# Minibinder variants against an Alphaproteobacteria toxin

The target is a toxin from Alphaproteobacteria.

Target sequence: MTKQSYVLSHEAGLDLAEIEDYTAHEWGDAQAESYIRALFLAFEKLARNPQLGRRCSDVPGPFLVYGVGRHLIIYRFQEARDRLEILNVLHPSMDIAARMKQALDRRKQQ

Starting binder: GLTPEEIFEELIAGLDELMARMRREGFPADEIELVEQLRQIVADSRDLYRNGEITEAEVRHEMAGARNNLDRLQVLVREAVEASQ

Backbone model:
Amino acid sequence: MTKQSYVLSHEAGLDLAEIEDYTAHEWGDAQAESYIRALFLAFEKLARNPQLGRRCSDVPGPFLVYGVGRHLIIYRFQEARDRLEILNVLHPSMDIAARMKQALDRRKQQ
Amino acid sequence: GLTPEEIFEELIAGLDELMARMRREGFPADEIELVEQLRQIVADSRDLYRNGEITEAEVRHEMAGARNNLDRLQVLVREAVEASQ
């Protein structure tokens, strides 16, 4: 049926299930369904255009990050297989490194 | 790959080393507290795993995020120390 140009890691699948459950609890089933659809559309978009994400300069390796709604998509492009792999979908409120960067940036401005 | 116990050990050791460096370099307490929060998440997961309340798969899922965060924190702290020299 769908001709997916990417793969989801096991971990990314668990992340999506948690996001769906949380969003449905907070905002209802219709909103959760719409939000999950937006994440899948983003996966398709990244598969067509892997360079849309940014390299994370504070993480060694071939990982890229792309933001959608309230989450960050962590992915890589597997050149040997000509395939995009979605590794995780992380909630920004659990992004302690981003909170550290914000704290550091704030005291540089002082 | 690493066992769950090895994952916890590696993450906790890295977080402790990072906090020790931050203390030596005089980082504000609220910034060190952010790293302590990540350490607590890892330690809590370790306790749950040891009590049989979460599986190896759940550990790998949760700790992937912790590893990503620790790696990024290490770079941010290194850059902040270098900028202050």

All structures and binding outcomes described here are computed predictions, and none has been measured.

## Binder helix 3 and the target helix around Ala97

N69L replaces binder Asn69, which hydrogen-bonds to the backbone of target Ile96 and Ala97. The variant ranks lower than the starting design, which remains the current lead. Its placement on the target is too uncertain for contacts to be read. A leucine side chain cannot form hydrogen bonds, so the likely cost is the loss of an anchor to the target's main chain.

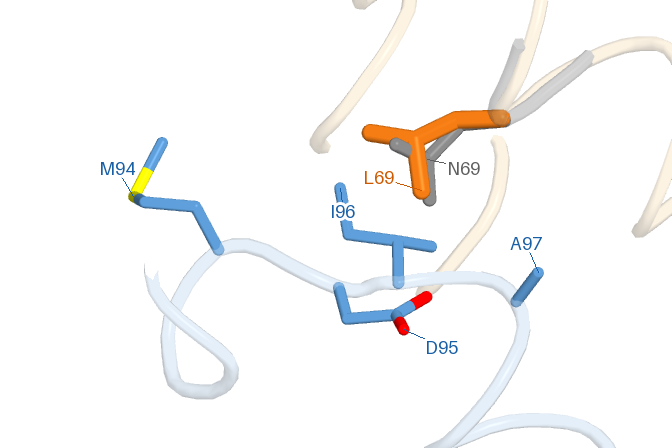
N69L laid onto the earlier pose, with the old side chain in gray, the new one in orange, and target Met94, Asp95, Ile96 and Ala97 in blue. Here and below, any dashes link polar atoms that lie close in one sampled model; the text goes by what most predictions agree on, which may be fewer bonds.

L76H changes binder Leu76, which rests against target Ala97, Met100 and Lys101. It ranks lower and is dropped. Again no reliable binding pose emerges, but a polar ring is plausibly a poor substitute for leucine on this largely nonpolar surface.

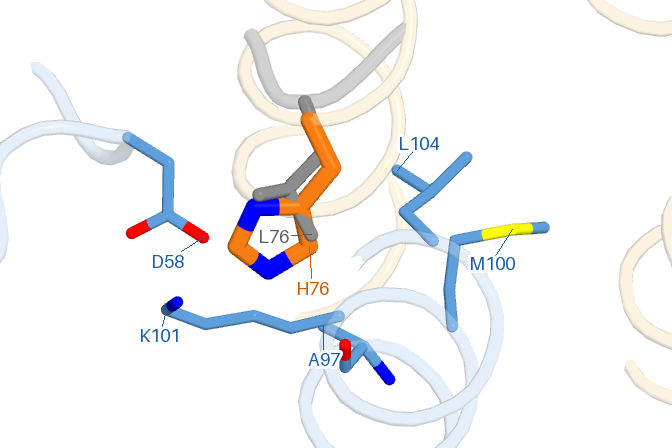
L76H laid onto the earlier pose, near target Ala97, Met100, Lys101 and Leu104.

## Binder helix 2 and the target strands

E33F/Q37F puts aromatic rings on helix 2. Binder Glu33 has no consistent partner on the target, while Gln37 hydrogen-bonds to target Arg99. The pair ranks higher and becomes the current lead.

The binder shifts, bringing Phe33 against target Cys56, Phe63 and Ile74, and Phe37 against target Leu72, Ile74, Leu90 and Ile96. Binder His61 gives up its packing on target Leu14 and its hydrogen bond to Asp15. Covering the hydrophobic face of the strands probably outweighs these losses, though this variant cannot separate the contributions of the two rings.

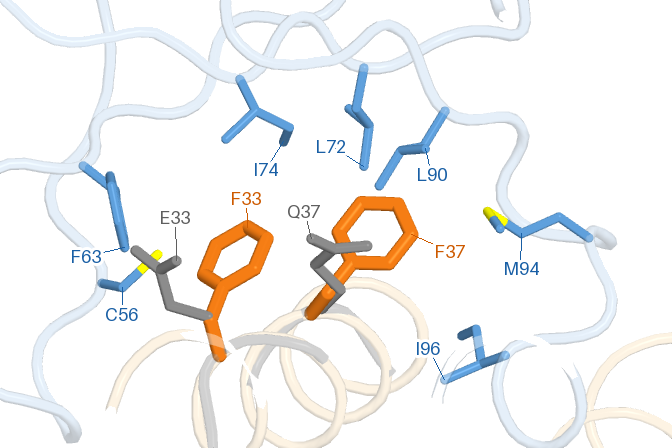
E33F/Q37F with the old binder laid onto the new pose, among target Cys56, Phe63, Leu72, Ile74, Leu90 and Ile96.

Q40M alters binder Gln40, a turn further along, which only grazes target Arg54. This variant ranks far higher, and the mutation is carried forward. Met40 lies against target Cys56, Val65 and Leu90. Binder Phe37, Ile41 and Asp44 gain contacts with target Asn88, Leu90 and Leu72, respectively, while some others lapse, including that of Phe37 with target Leu72. A flexible, nonpolar methionine seems to fit a hydrophobic patch that the glutamine amide leaves unused.

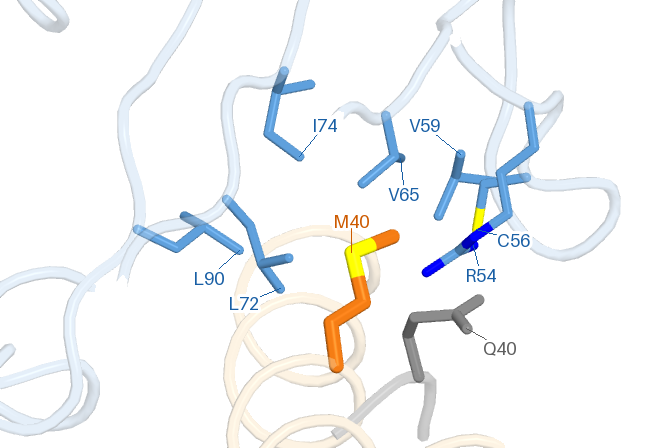
Q40M beside target Arg54, Cys56, Val59, Val65 and Leu90.

## Contacts along binder helices 2 and 3

R72V shortens binder Arg72, which forms a salt bridge with target Asp95 and leans on Ala97. The result ranks far lower than the current lead. Val72 still touches target Ala97, but the salt bridge is gone, and binder Met40 and Ile41 both leave target Leu90. The charge pair may help hold the binder where helix 2 packs well.

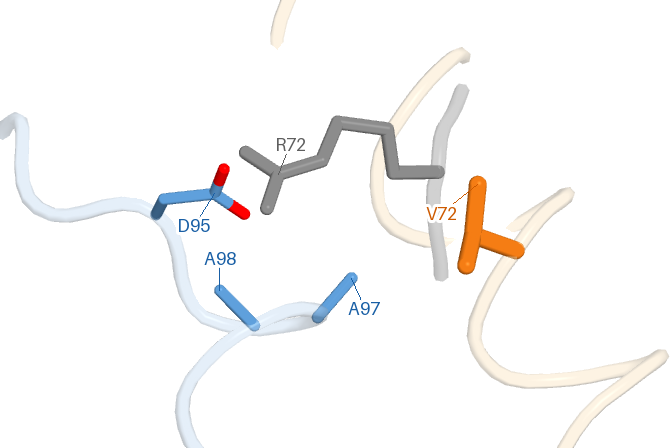
R72V with target Asp95, Ala97 and Ala98.

F33M/R72M substitutes methionine for binder Phe33, now touching target Val59 and Phe63, and for Arg72, the partner of target Asp95 and Ala97. It ranks lower, and neither mutation is kept. Met33 retains the ring's contacts and adds target Cys56, whereas Met72 retains only Ala97. A new salt bridge from binder Arg23 to target Asp58 does not make up the difference. The lost pairing with target Asp95 is the likelier cause, although the mutations are not tested separately.

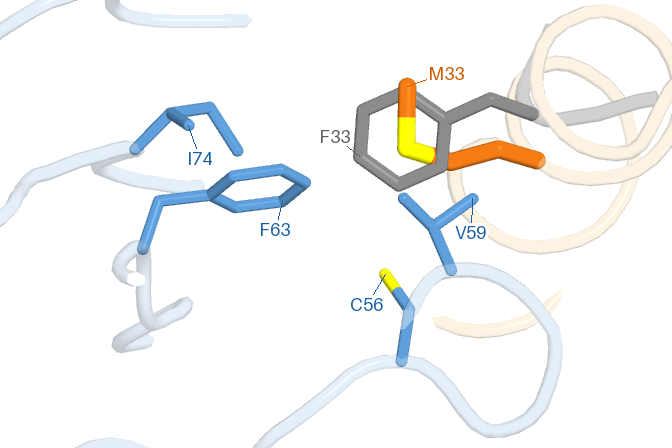
The F33M mutation of F33M/R72M, with target Cys56, Val59, Phe63 and Ile74.

I41N places an amide at binder Ile41, which contacts target Leu90 and Met94. The ranking is lower, so isoleucine stays. Asn41 hydrogen-bonds to the backbone of target Pro92, but the original packing disappears, and binder Met40 also loses target Leu90. The new bond apparently cannot repay the loss of nonpolar contact.

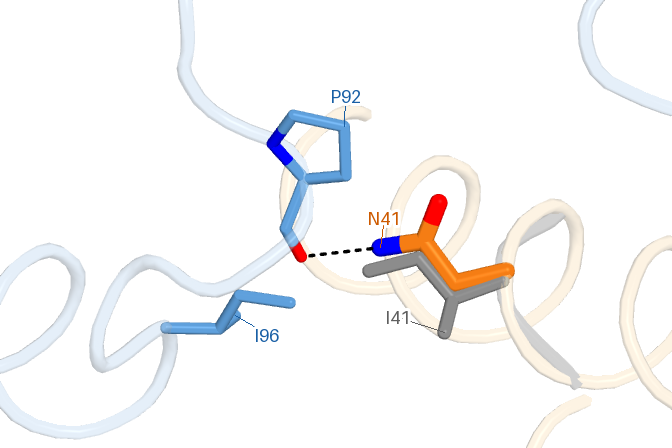
I41N with the old binder laid onto the new pose, near target Pro92 and Ile96.

F33D exchanges binder Phe33, lying against target Val59 and Phe63, for a small acid. It ranks about level with the current lead, which is retained. Asp33 only brushes target Phe63. The ring thus seems to add little in this background, hinting that Q37F supplies much of the earlier paired gain.

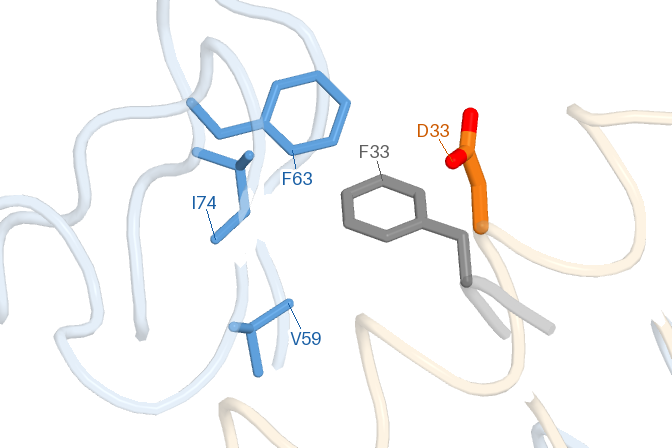
F33D with target Val59, Phe63 and Ile74.

R72Y sets an aromatic side chain where binder Arg72 meets target Asp95 and Ala97. This variant ranks far lower. Tyr72 keeps the Ala97 contact without the salt bridge, the binder moves, and its Met40 and Ile41 come off target Leu90. Valine, methionine and tyrosine all reach target Ala97, so what they lack is most likely arginine's positive charge.

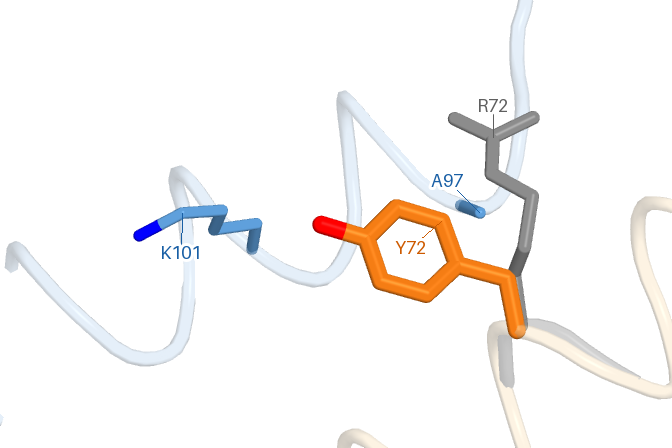
R72Y with the old binder laid onto the new pose, near target Ala97 and Lys101.

## The target loop around Arg70

E62N changes binder Glu62 on helix 3, which pairs its charge with target Arg70 and sits against Pro92. It ranks far lower and is set aside. Asn62 makes no lasting contact with the target, and helix 2 loses packing on target Asn88 and Leu90. Shorter and neutral, asparagine probably cannot tether this end of the interface.

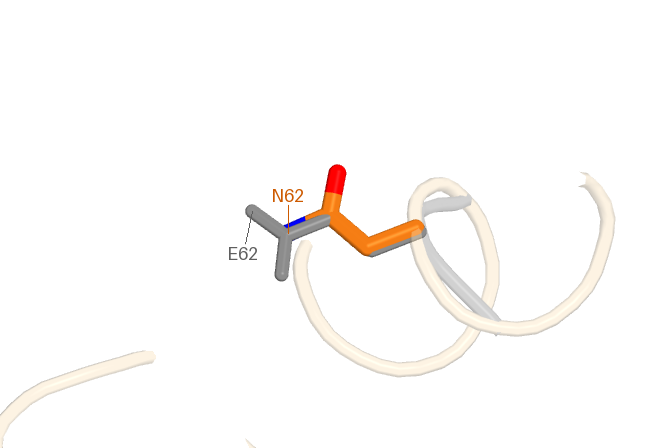
E62N with the old binder laid onto the new pose and no target residue near enough to be drawn.

D44H replaces binder Asp44, which touches target Leu72. The variant ranks higher and takes over as the current lead. His44 keeps that contact, rests against target Arg70 and hydrogen-bonds to the backbone of target Gly69. Binder Glu58 also gains a salt bridge with Arg70. Histidine may suit this border between strand and loop because its ring offers both a packing surface and a hydrogen-bonding group.

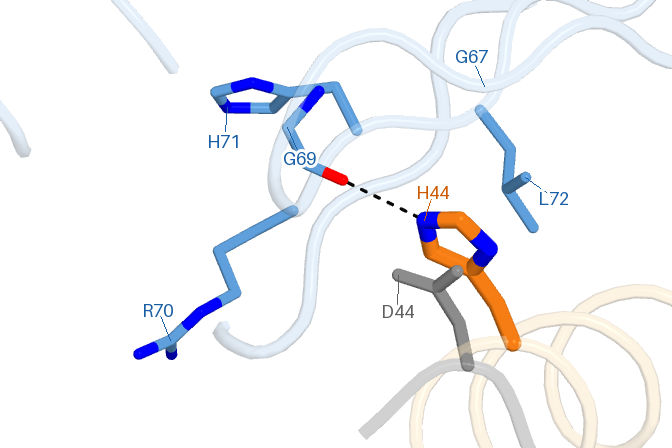
D44H with target Gly67, Gly69, Arg70, His71 and Leu72.

E58A trims binder Glu58, which now forms that salt bridge with target Arg70. The ranking is essentially unchanged, and the lead stands. Ala58 has no regular target contact. This bridge appears dispensable, suggesting that the gain from D44H comes mainly from the histidine's own contacts.

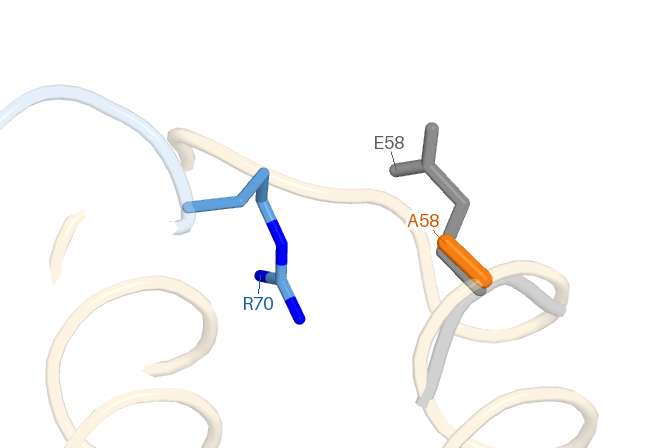
E58A beside target Arg70.

## Target loops and the neighboring helix

F33D is applied to the lead containing His44, in which binder Phe33 touches target Val59, Pro60 and Phe63. Here it ranks lower, and phenylalanine stays. Asp33 keeps only Phe63. Binder Phe37 picks up target Phe63, Ile74 and Leu87, but Met40 loses target Cys56 and Leu90, and Ile41 loses target Met94. Since the same mutation is neutral in the earlier lead, the ring's value seems to depend on how the rest of helix 2 sits.

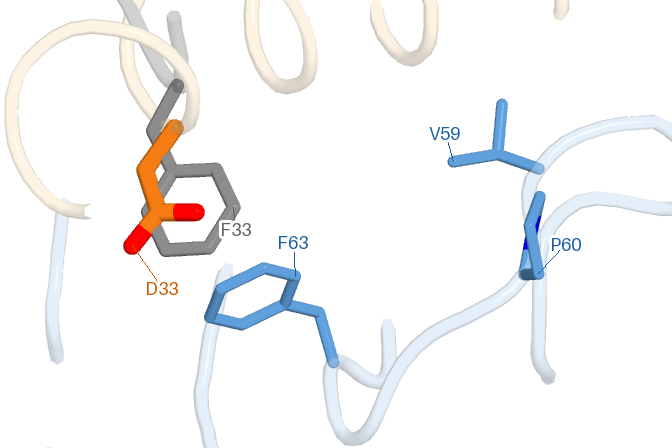
F33D with target Val59, Pro60 and Phe63.

E58Y swaps binder Glu58, the salt-bridge partner of target Arg70, for tyrosine. It ranks about the same and is not adopted. Tyr58 lies along Arg70 and hydrogen-bonds to it. With glutamate, alanine and tyrosine faring alike, this position probably contributes little to predicted affinity.

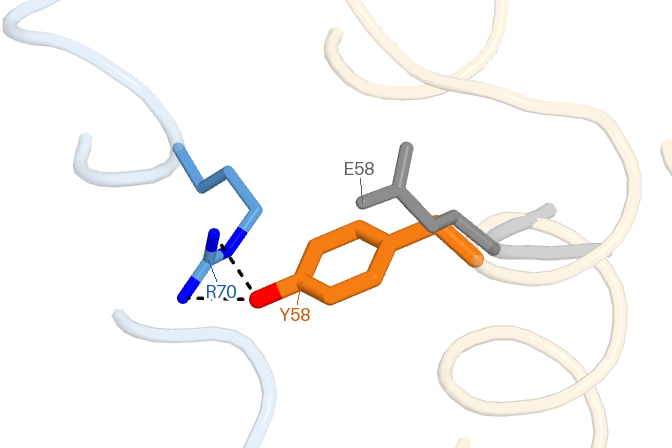
E58Y beside target Arg70.

M22L modifies helix 1, where binder Met22 contacts target Met100. The ranking hardly moves, and the lead keeps methionine. Leu22 only skims Met100, perhaps at little cost because binder Leu34, Leu73 and Leu76 also cover that residue.

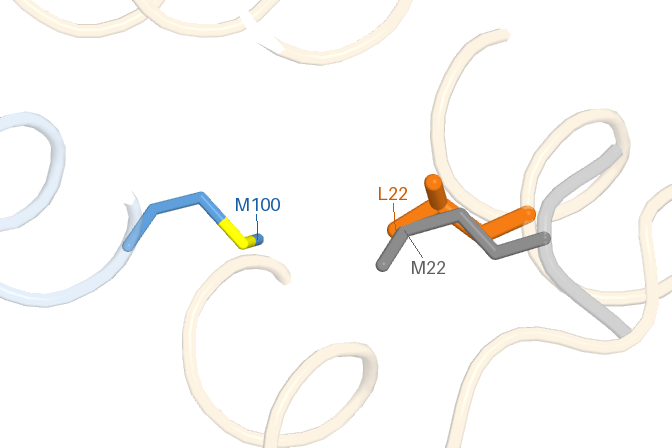
M22L beside target Met100.

E62Q/N69G alters binder Glu62, which touches target Pro92 and bridges to Arg70, and binder Asn69, which bonds to the backbone of target Ile96 and Ala97. The combination ranks far lower. Gln62 finds no stable partner, and Gly69 scarcely reaches Ala97. The binder settles differently, gaining a salt bridge from its Arg46 to target Asp58 but losing helix 2 contacts with target Val59, Asn88 and Leu90. The cost cannot be divided between the mutations, though E62N and N69L suggest that both positions matter.

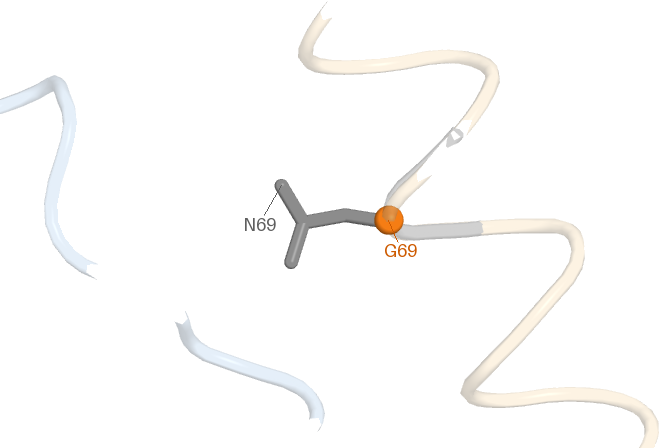
The N69G mutation of E62Q/N69G, with the old binder laid onto the new pose and no target residue close enough to show.

## The rim near target Asp58

R39E reverses the charge of binder Arg39, which makes only glancing contact with target Asp58. The variant ranks on a par with the current lead and is not carried forward. Glu39 puts a negative charge near that aspartate, but water may screen the repulsion at this edge.

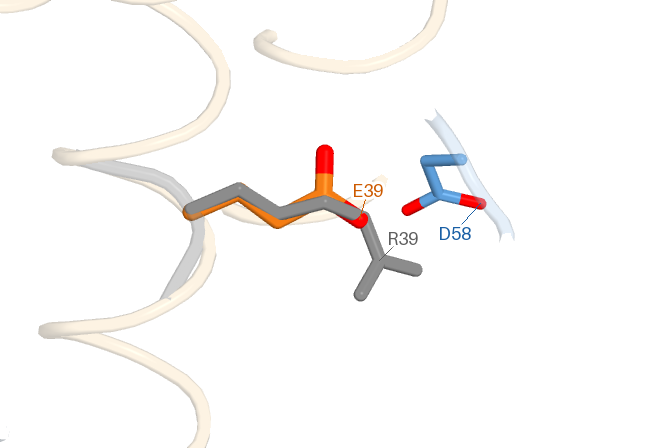
R39E beside target Asp58.

E36Q neutralizes binder Glu36, which rests on target Val59 close to the like charge of Asp58. There is no appreciable change in rank, so the lead is kept. Gln36 preserves the Val59 contact and removes the charge conflict. As with R39E, charge near target Asp58 seems to matter little.

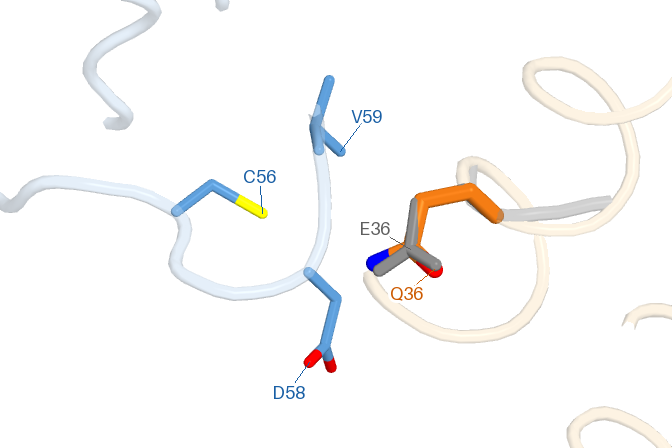
E36Q with target Cys56, Asp58 and Val59.

## The whole interface

The best design carries E33F/Q37F/Q40M/D44H. It ranks far higher than the start, and its interface is predicted with confidence.

Final binder: GLTPEEIFEELIAGLDELMARMRREGFPADEIFLVEFLRMIVAHSRDLYRNGEITEAEVRHEMAGARNNLDRLQVLVREAVEASQ

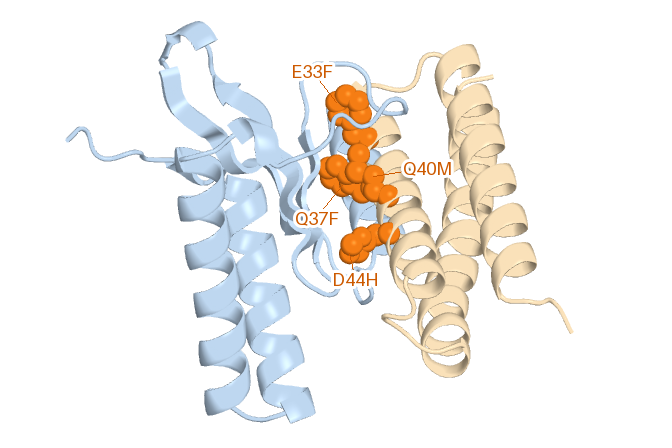
The final complex, with the target in pale blue, the binder in pale orange, and side chains that differ from the start as orange spheres.

The predictions favor a binder whose helix 2 presents a hydrophobic face to the target's strands and adjoining loops. Methionine at binder position 40 and isoleucine at 41, both against target Leu90, have the clearest support. Phenylalanines at 33 and 37 help as a pair, with the value of Phe33 depending on its surroundings. At position 44, histidine is preferred to aspartate, probably because it both packs and bonds to the backbone of target Gly69.

On helix 3, the predictions favor specific polar partners: binder Glu62 for target Arg70, binder Asn69 for the backbone of target Ile96 and Ala97, and binder Arg72 for target Asp95. Beside them, a nonpolar leucine at position 76 suits the surface around target Met100.

The changes to avoid are removing the charge at binder position 62 or 72, losing the amide at 69, and putting polar side chains at 41 or 76. Binder positions 22, 36, 39 and 58 tolerate the substitutions tried, so a modelled contact, even a salt bridge, does not always add to predicted binding strength.